Nanobody substitutions against a Pseudomonas transposase

The target is an IS110 family transposase from Pseudomonas sp. FP603, possibly a single domain of it.

Target sequence: MFSCAGIDVSKDSLEVWINSQGIGASFPNSASGFPVLIDWLKGFEVTRVLLEATGGYERGPMKVLQRGGFDVLRINPRRKILPRQWVIALKQTR

Starting nanobody, numbered sequentially along the chain: QVQLQESGGGLVQAGESLRLSCAASGGTSSIKAMGWFRQAPGKEREFVASILWDLEVIYAMDFVKGRFTISRDNSKNTLYLQMNSLKPEDTAVYYCAARLTSSSSYSEDAFDYWGQGTQVTVSS

Modelled complex:
Amino acid sequence: MFSCAGIDVSKDSLEVWINSQGIGASFPNSASGFPVLIDWLKGFEVTRVLLEATGGYERGPMKVLQRGGFDVLRINPRRKILPRQWVIALKQTR
Amino acid sequence: QVQLQESGGGLVQAGESLRLSCAASGGTSSIKAMGWFRQAPGKEREFVASILWDLEVIYAMDFVKGRFTISRDNSKNTLYLQMNSLKPEDTAVYYCAARLTSSSSYSEDAFDYWGQGTQVTVSS
Repeated sequence: MFSCAGIDVSKDSLEVWINSQGIGASFPNSASGFPVLIDWLKGFEVTRVLLEATGGYERGPMKVLQRGGFDVLRINPRRKILPRQWVIALKQTR
Repeated sequence: QVQLQESGGGLVQAGESLRLSCAASGGTSSIKAMGWFRQAPGKEREFVASILWDLEVIYAMDFVKGRFTISRDNSKNTLYLQMNSLKPEDTAVYYCAARLTSSSSYSEDAFDYWGQGTQVTVSS
């Protein structure tokens, strides 16, 4: 079974949750935060990332995550849902 | 040599709040991350939350979400843990810890320096 991460994207921050570990993290939505996010996700063998985003602030993190080898899916932002709730609501991937 | 001193623990009733502080002294310019762990009676010490000192990166366990907030005051070299809506299961000795490497690990083994701990007791 592979881990998924959910990310709630804001202008200045990325709120991340990993379903298999019961742990979350907050990273700057900036070039300084992206490498730390990537390394952190790889440490949990995350393969799929679900992003909730508005305002185009997701473009940077999506590009970096895709280049990092993650399967990135954009989630409809009409409902504010905690990243933990996104990941729990999804069926097992892989 | 980094020295860490926790304060702010005590006895409170369920639903109340406490704010823990951890003052860092010594070679503090070498600190890359600081965090909180806790150890309940008869249990292994567990990670609560941590913050990278030079970046706004916060790691936290699910049980703290919405109730606990980790923060820092760089001008005072102080780490905080604001604990709201306390429950009896939050009863534990809370330890402040510091790491000299920029690793993203939240494992206890990744932290180099530890405080003596402060007791938090939540009665029902």

All structures and binding effects described here come from structure prediction, not from laboratory measurement.

1. Is a candidate with the binder substitutions V57→W, I58→H, S104→T and Y106→E predicted to bind more strongly or more weakly than the parent sequence, meaning the best design so far? More weakly, so the parent stays. In the parent, V57 rests on target F27 and V36, I58 makes a backbone hydrogen bond with target S26, and S104 and Y106 cover target W40, I23 and F44. The candidate has no reliable placement. A charged glutamate may suit that hydrophobic patch poorly, but the four changes cannot be separated.

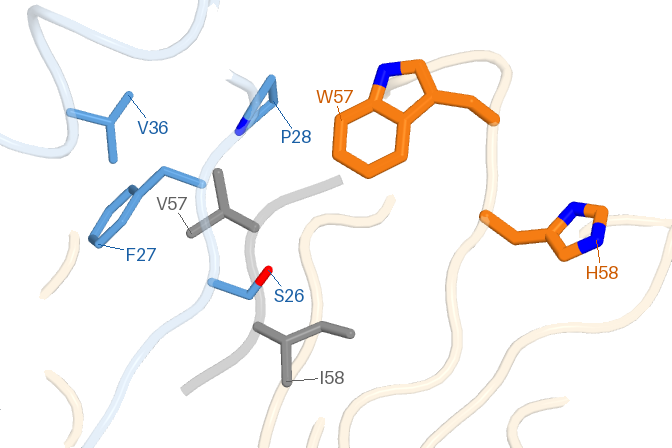
V57→W and I58→H near target S26, F27, P28 and V36, with the candidate laid onto the parent's pose; old side chains are gray, new ones orange and target residues blue. Each close-up shows one of several predicted models, with close polar atoms joined by dashes; the text follows the consensus of the predictions, so the two can differ.

2. Is Y106→P expected to enhance or reduce affinity? It is expected to reduce it, and is dropped. The CDR3 tyrosine lies against target I23 and F44, and the smaller proline may leave them underfilled, although the new pose is too uncertain to tell.

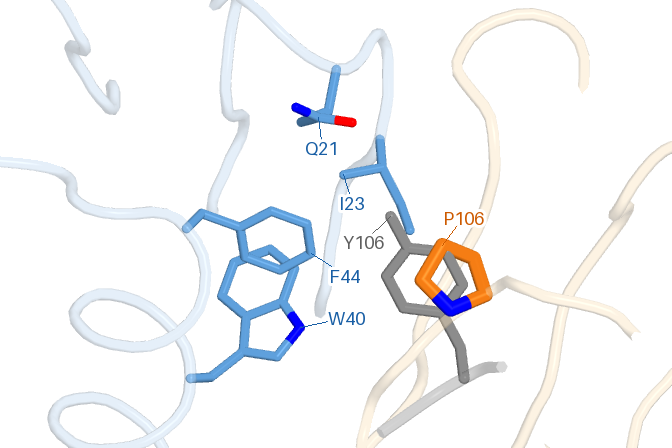
Y106→P with target Q21, I23, W40 and F44.

3. Does S104→N improve predicted binding? No, it is roughly neutral, and the parent is kept. This CDR3 serine touches target W40. Asparagine is also small and polar, which may make it tolerable, but its contacts cannot be assigned with confidence.

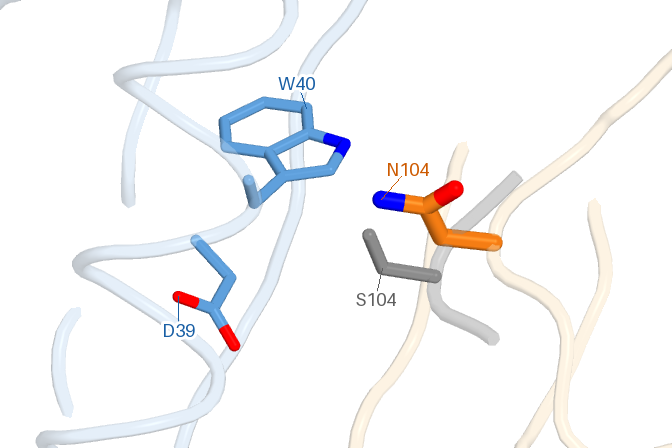
S104→N beside target D39 and W40.

4. With L52→M, V57→K, Y59→F and S104→A, is modelled binding stronger or weaker? Weaker, so none is retained. In the parent's CDR2, L52 grazes target V36, V57 meets F27 and V36, and Y59 spans A25, F27 and W40, which S104 also touches. Lysine brings a charge to nonpolar neighbors, a possible cost, but without a dependable pose no single cause emerges.

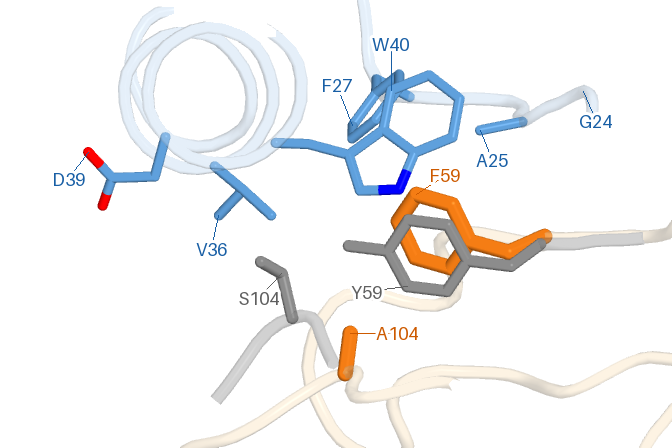
Y59→F and S104→A, laid onto the parent's pose, near target A25, F27, V36 and W40.

5. Should Y59→Q be expected to raise or lower affinity? Neither, and the parent stands. Glutamine keeps the contact with target A25 and trades tyrosine's packing against F27 and W40 for a hydrogen bond to W40. Binder L55 takes over from V57 at target V36. The aromatic ring therefore seems dispensable.

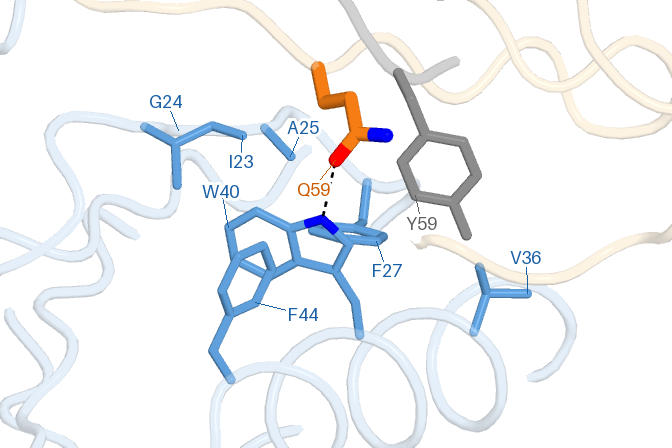
Y59→Q among target I23, A25, F27, V36 and W40.

6. Does I58→V improve binding in the model? No, it makes little difference and is set aside. The candidate's pose is uncertain, but I58 bonds to target S26 through its backbone, which a shorter side chain need not disturb.

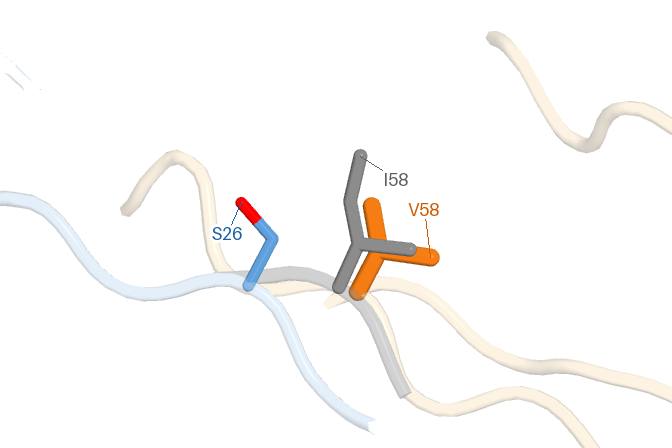
I58→V next to target S26.

7. Which word fits the predicted binding of Y59→V, stronger or weaker? Stronger, and this candidate becomes the parent sequence. Valine gives up target A25 and F27, keeps W40 and gains I23. Binder S104 now hydrogen-bonds to the backbone of target W40 and reaches G43, while L55 replaces V57 against target V36. A compact, branched side chain suits a strand and may let CDR3 settle closer to the target helix.

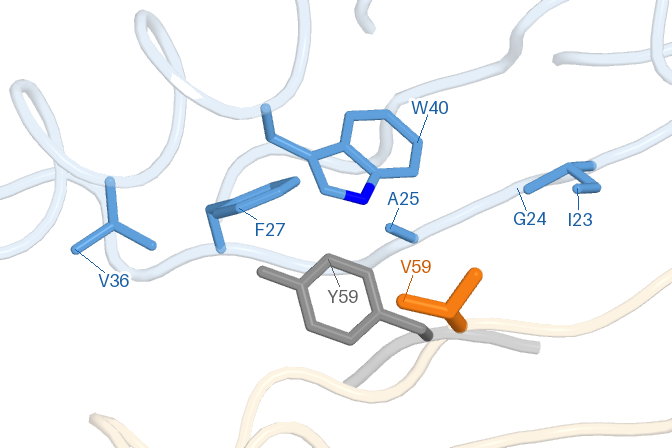
Y59→V with target I23, A25, F27 and W40.

8. Is S105→F expected to be affinity-enhancing or affinity-reducing? Strongly reducing, so it is not kept. This CDR3 serine has no stable contact with the target, and the candidate cannot be placed reliably. There may be too little room for a new ring in a loop that already carries Y106.

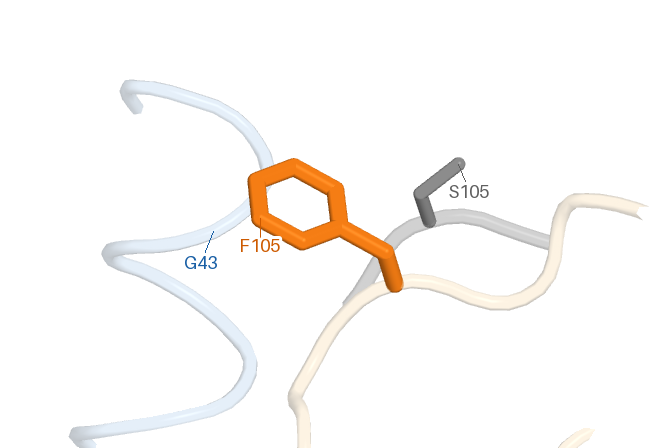
S105→F near target G43.

9. Do L55→W, V59→F, S104→Q and Y106→F together improve predicted binding? No, they make it much worse, and the parent remains. They alter the binder's contacts with target P28 and V36 (from L55), I23 and W40 (from V59), and the W40 to F44 helix (from S104 and Y106). Three side chains grow, and Y106 loses the hydroxyl able to bond to target W40. Crowding is plausible, but no trustworthy pose confirms it.

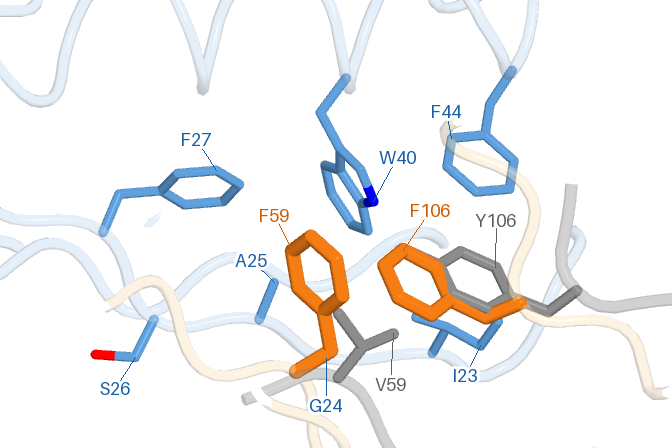
V59→F and Y106→F with target I23, A25, F27, W40 and F44.

10. Is the L52→Y candidate predicted to bind more strongly or more weakly? More weakly, and it is discarded. Leucine only brushes target W40, and the tyrosine's position is unresolved, so the contacts do not explain the loss.

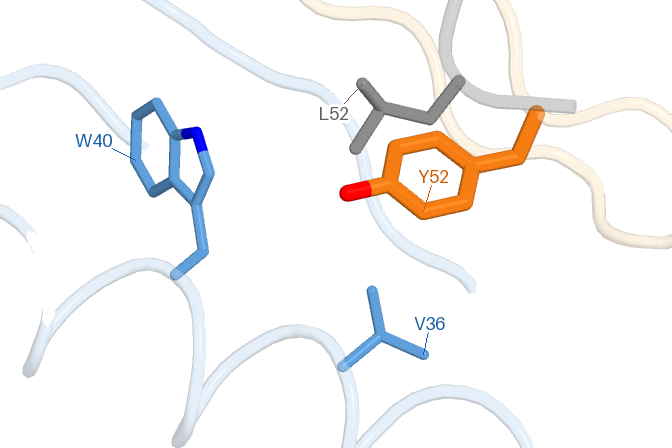
L52→Y near target V36 and W40.

11. Is V57→Q expected to enhance or reduce affinity? To reduce it sharply, so valine stays. V57 sits against the ring of target F27, and no credible pose emerges with glutamine. Every replacement so far at this position, bulky or polar, has been in a poorer candidate, suggesting that a small hydrophobic residue fits best.

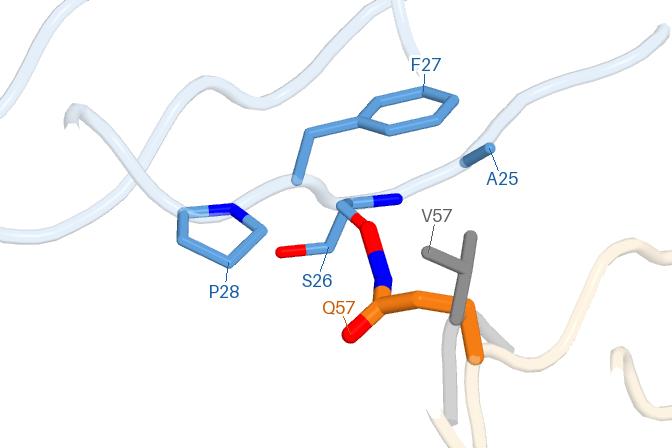
V57→Q beside target A25, S26, F27 and P28.

12. Do I58→R, S104→N and S107→R improve modelled binding? Yes, and all three enter the parent sequence. N104 hydrogen-bonds to the backbone of target D39, where serine used that of W40, and keeps W40 and G43 while losing F44. R58 only skims target G24 to S26, and R107 makes no lasting contact. S104→N alone was neutral in an earlier parent, so the source of the gain is unclear.

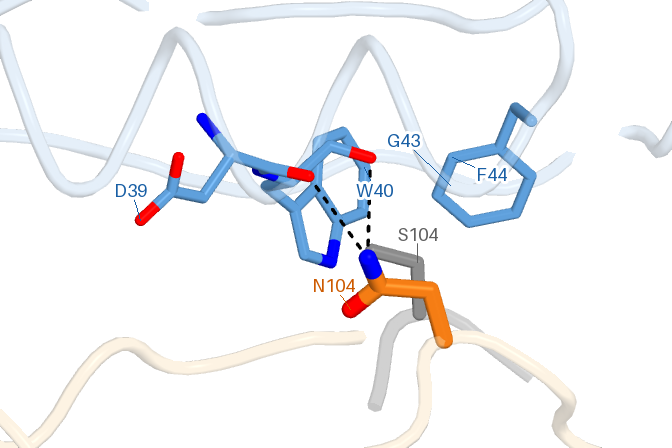
S104→N with target D39, W40, G43 and F44.

13. With D54→M, L55→M, N104→H and Y106→I, is predicted binding stronger or weaker? Weaker, so the parent is unchanged. M55 adds target S32 and G33, and H104 hydrogen-bonds to target D39 and lies along W40 and F44. However, M54 loses a faint touch on target V36, and I106 merely grazes Q21 and I23, giving up tyrosine's contact with F44 and its bond to W40. That loss may outweigh the additions.

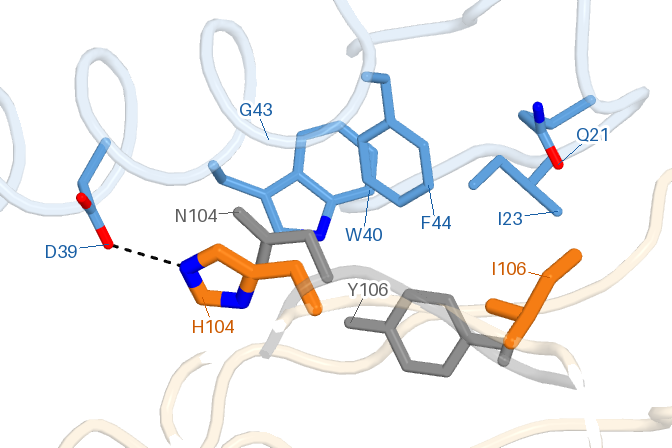
N104→H and Y106→I with target Q21, I23, D39, W40 and F44.

14. Are L52→Y, L55→S and Y106→L expected to raise or lower affinity? To lower it greatly, and none is carried forward. The binder shifts: Y52 meets target V36, S55 retains only a light touch on S32, and L106 leaves I23 and F44 to rest on W40. Binder V57 and V59 gain contacts around target F27, but F47 and V59 lose target I23, and A60 loses its backbone bond to target G24. Uncovering I23 and loosening the strand pairing are likely costs.

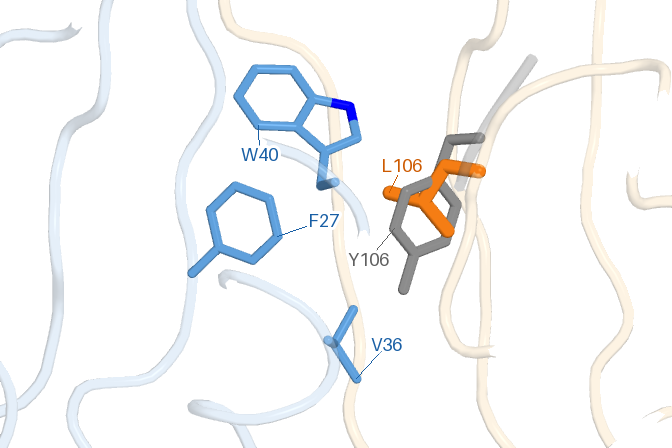
Y106→L with target F27, V36 and W40, the old binder laid onto the new pose.

15. Do A33→S, S105→F, Y106→P and A110→E improve predicted binding? Yes, giving a new parent sequence. In a shifted pose, F105 covers target W40, G43 and F44, while P106 holds I23 and F44. Binder N104 moves its hydrogen bond from target D39 to W40, V59 gains target A25, L55 trades target V36 for S32, and F47 leaves target I23. S105→F and Y106→P each hurt alone in earlier parents, so proline may make room for the ring that replaces tyrosine's bulk. S33 and E110 make no steady contact, but their contribution cannot be excluded.

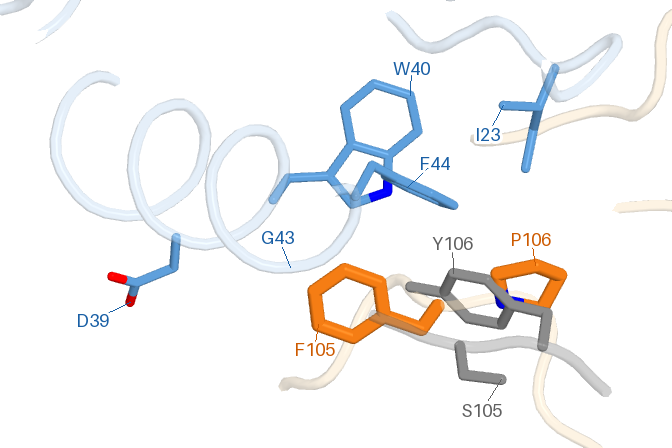
Y106→P and S105→F with target I23, W40, G43 and F44.

16. Does E56→G give stronger or weaker computed binding? Stronger, and it joins the parent sequence. Glutamate lightly touches target S26, F27 and P28, and glycine only S26, so added contact is not the explanation. Glycine may ease the CDR2 turn or remove a poorly placed charge.

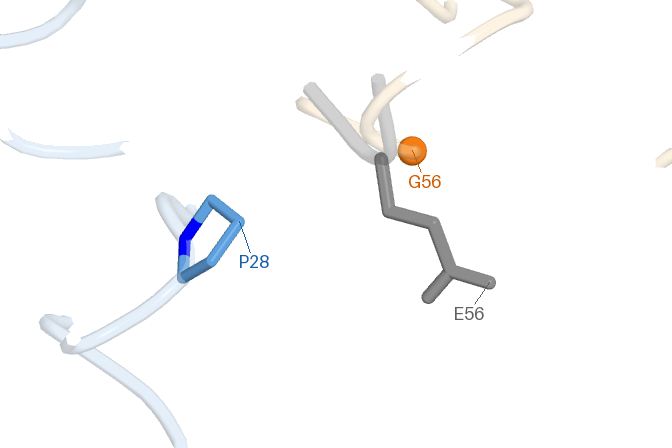
E56→G near target P28.

17. Is P106→V expected to be affinity-enhancing or affinity-reducing? Markedly reducing, so proline remains. It sits against target I23 and F44, and the valine candidate finds no convincing pose. Since both are small and nonpolar, proline's backbone constraint may be what matters, perhaps by positioning binder F105.

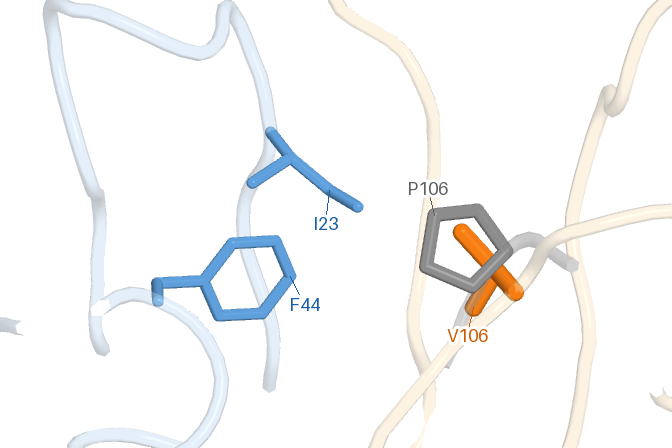
P106→V with target I23 and F44.

18. Do S33→T, R58→I and V59→Y improve predicted binding? No, they make it far worse and are rejected. In the parent, S33 is away from the interface, R58 pairs its backbone with target S26, and V59 fits against target I23 and A25. The candidate's placement is uncertain. Restoring the large tyrosine is a plausible cause, given candidate 7, but is not tested alone here.

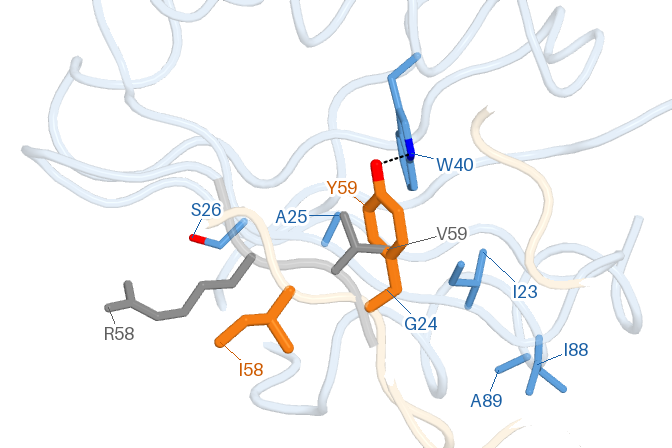
V59→Y and R58→I near target I23, G24, A25, S26 and W40.

19. Is modelled binding stronger or weaker with N104→S? Weaker, so asparagine is retained. The backbone hydrogen bond to target W40 survives, but binder F105 loses its contact with that residue while V59 gains one. Asparagine may help seat the neighboring phenylalanine, a role unavailable in candidate 3.

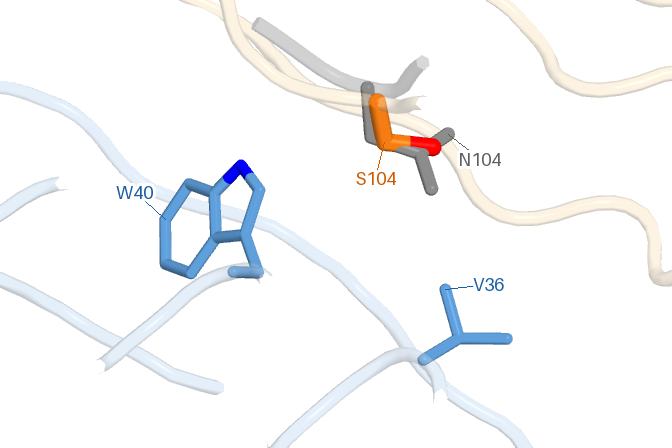
N104→S near target V36 and W40.

The best design overall is candidate 16, which has a confidently modelled interface and is predicted to bind far better than the start. It carries A33→S, E56→G, I58→R, Y59→V, S104→N, S105→F, Y106→P, S107→R and A110→E.

Final sequence: QVQLQESGGGLVQAGESLRLSCAASGGTSSIKSMGWFRQAPGKEREFVASILWDLGVRVAMDFVKGRFTISRDNSKNTLYLQMNSLKPEDTAVYYCAARLTSSNFPREDEFDYWGQGTQVTVSS

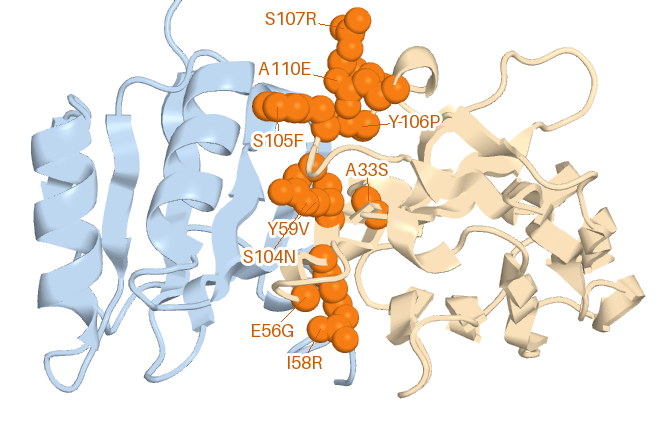
The final complex, with the target pale blue, the binder pale orange and side chains that differ from the start as orange spheres.

The predictions favor a binder that pairs with the target's strand and covers the hydrophobic patch beside it. Binder R58, A60 and D62 make backbone hydrogen bonds to target S26, G24 and G22. Around them, modest nonpolar side chains are favored: V57 against target F27, V59 against I23 and A25, and M61 against I23. In the nearby turn, binder L55 touches target S32 and glycine is preferred at 56.

At the target helix, the predictions favor asparagine at binder position 104, bonded through its backbone to target W40, followed by phenylalanine over W40, G43 and F44 and proline against I23 and F44. They disfavor introducing either F105 or P106 without the other, at least in the parents tested. They also argue against glutamine at 57, aromatic bulk at 52 or 59, valine in place of P106, and changes that uncover target I23 or break the strand pairing.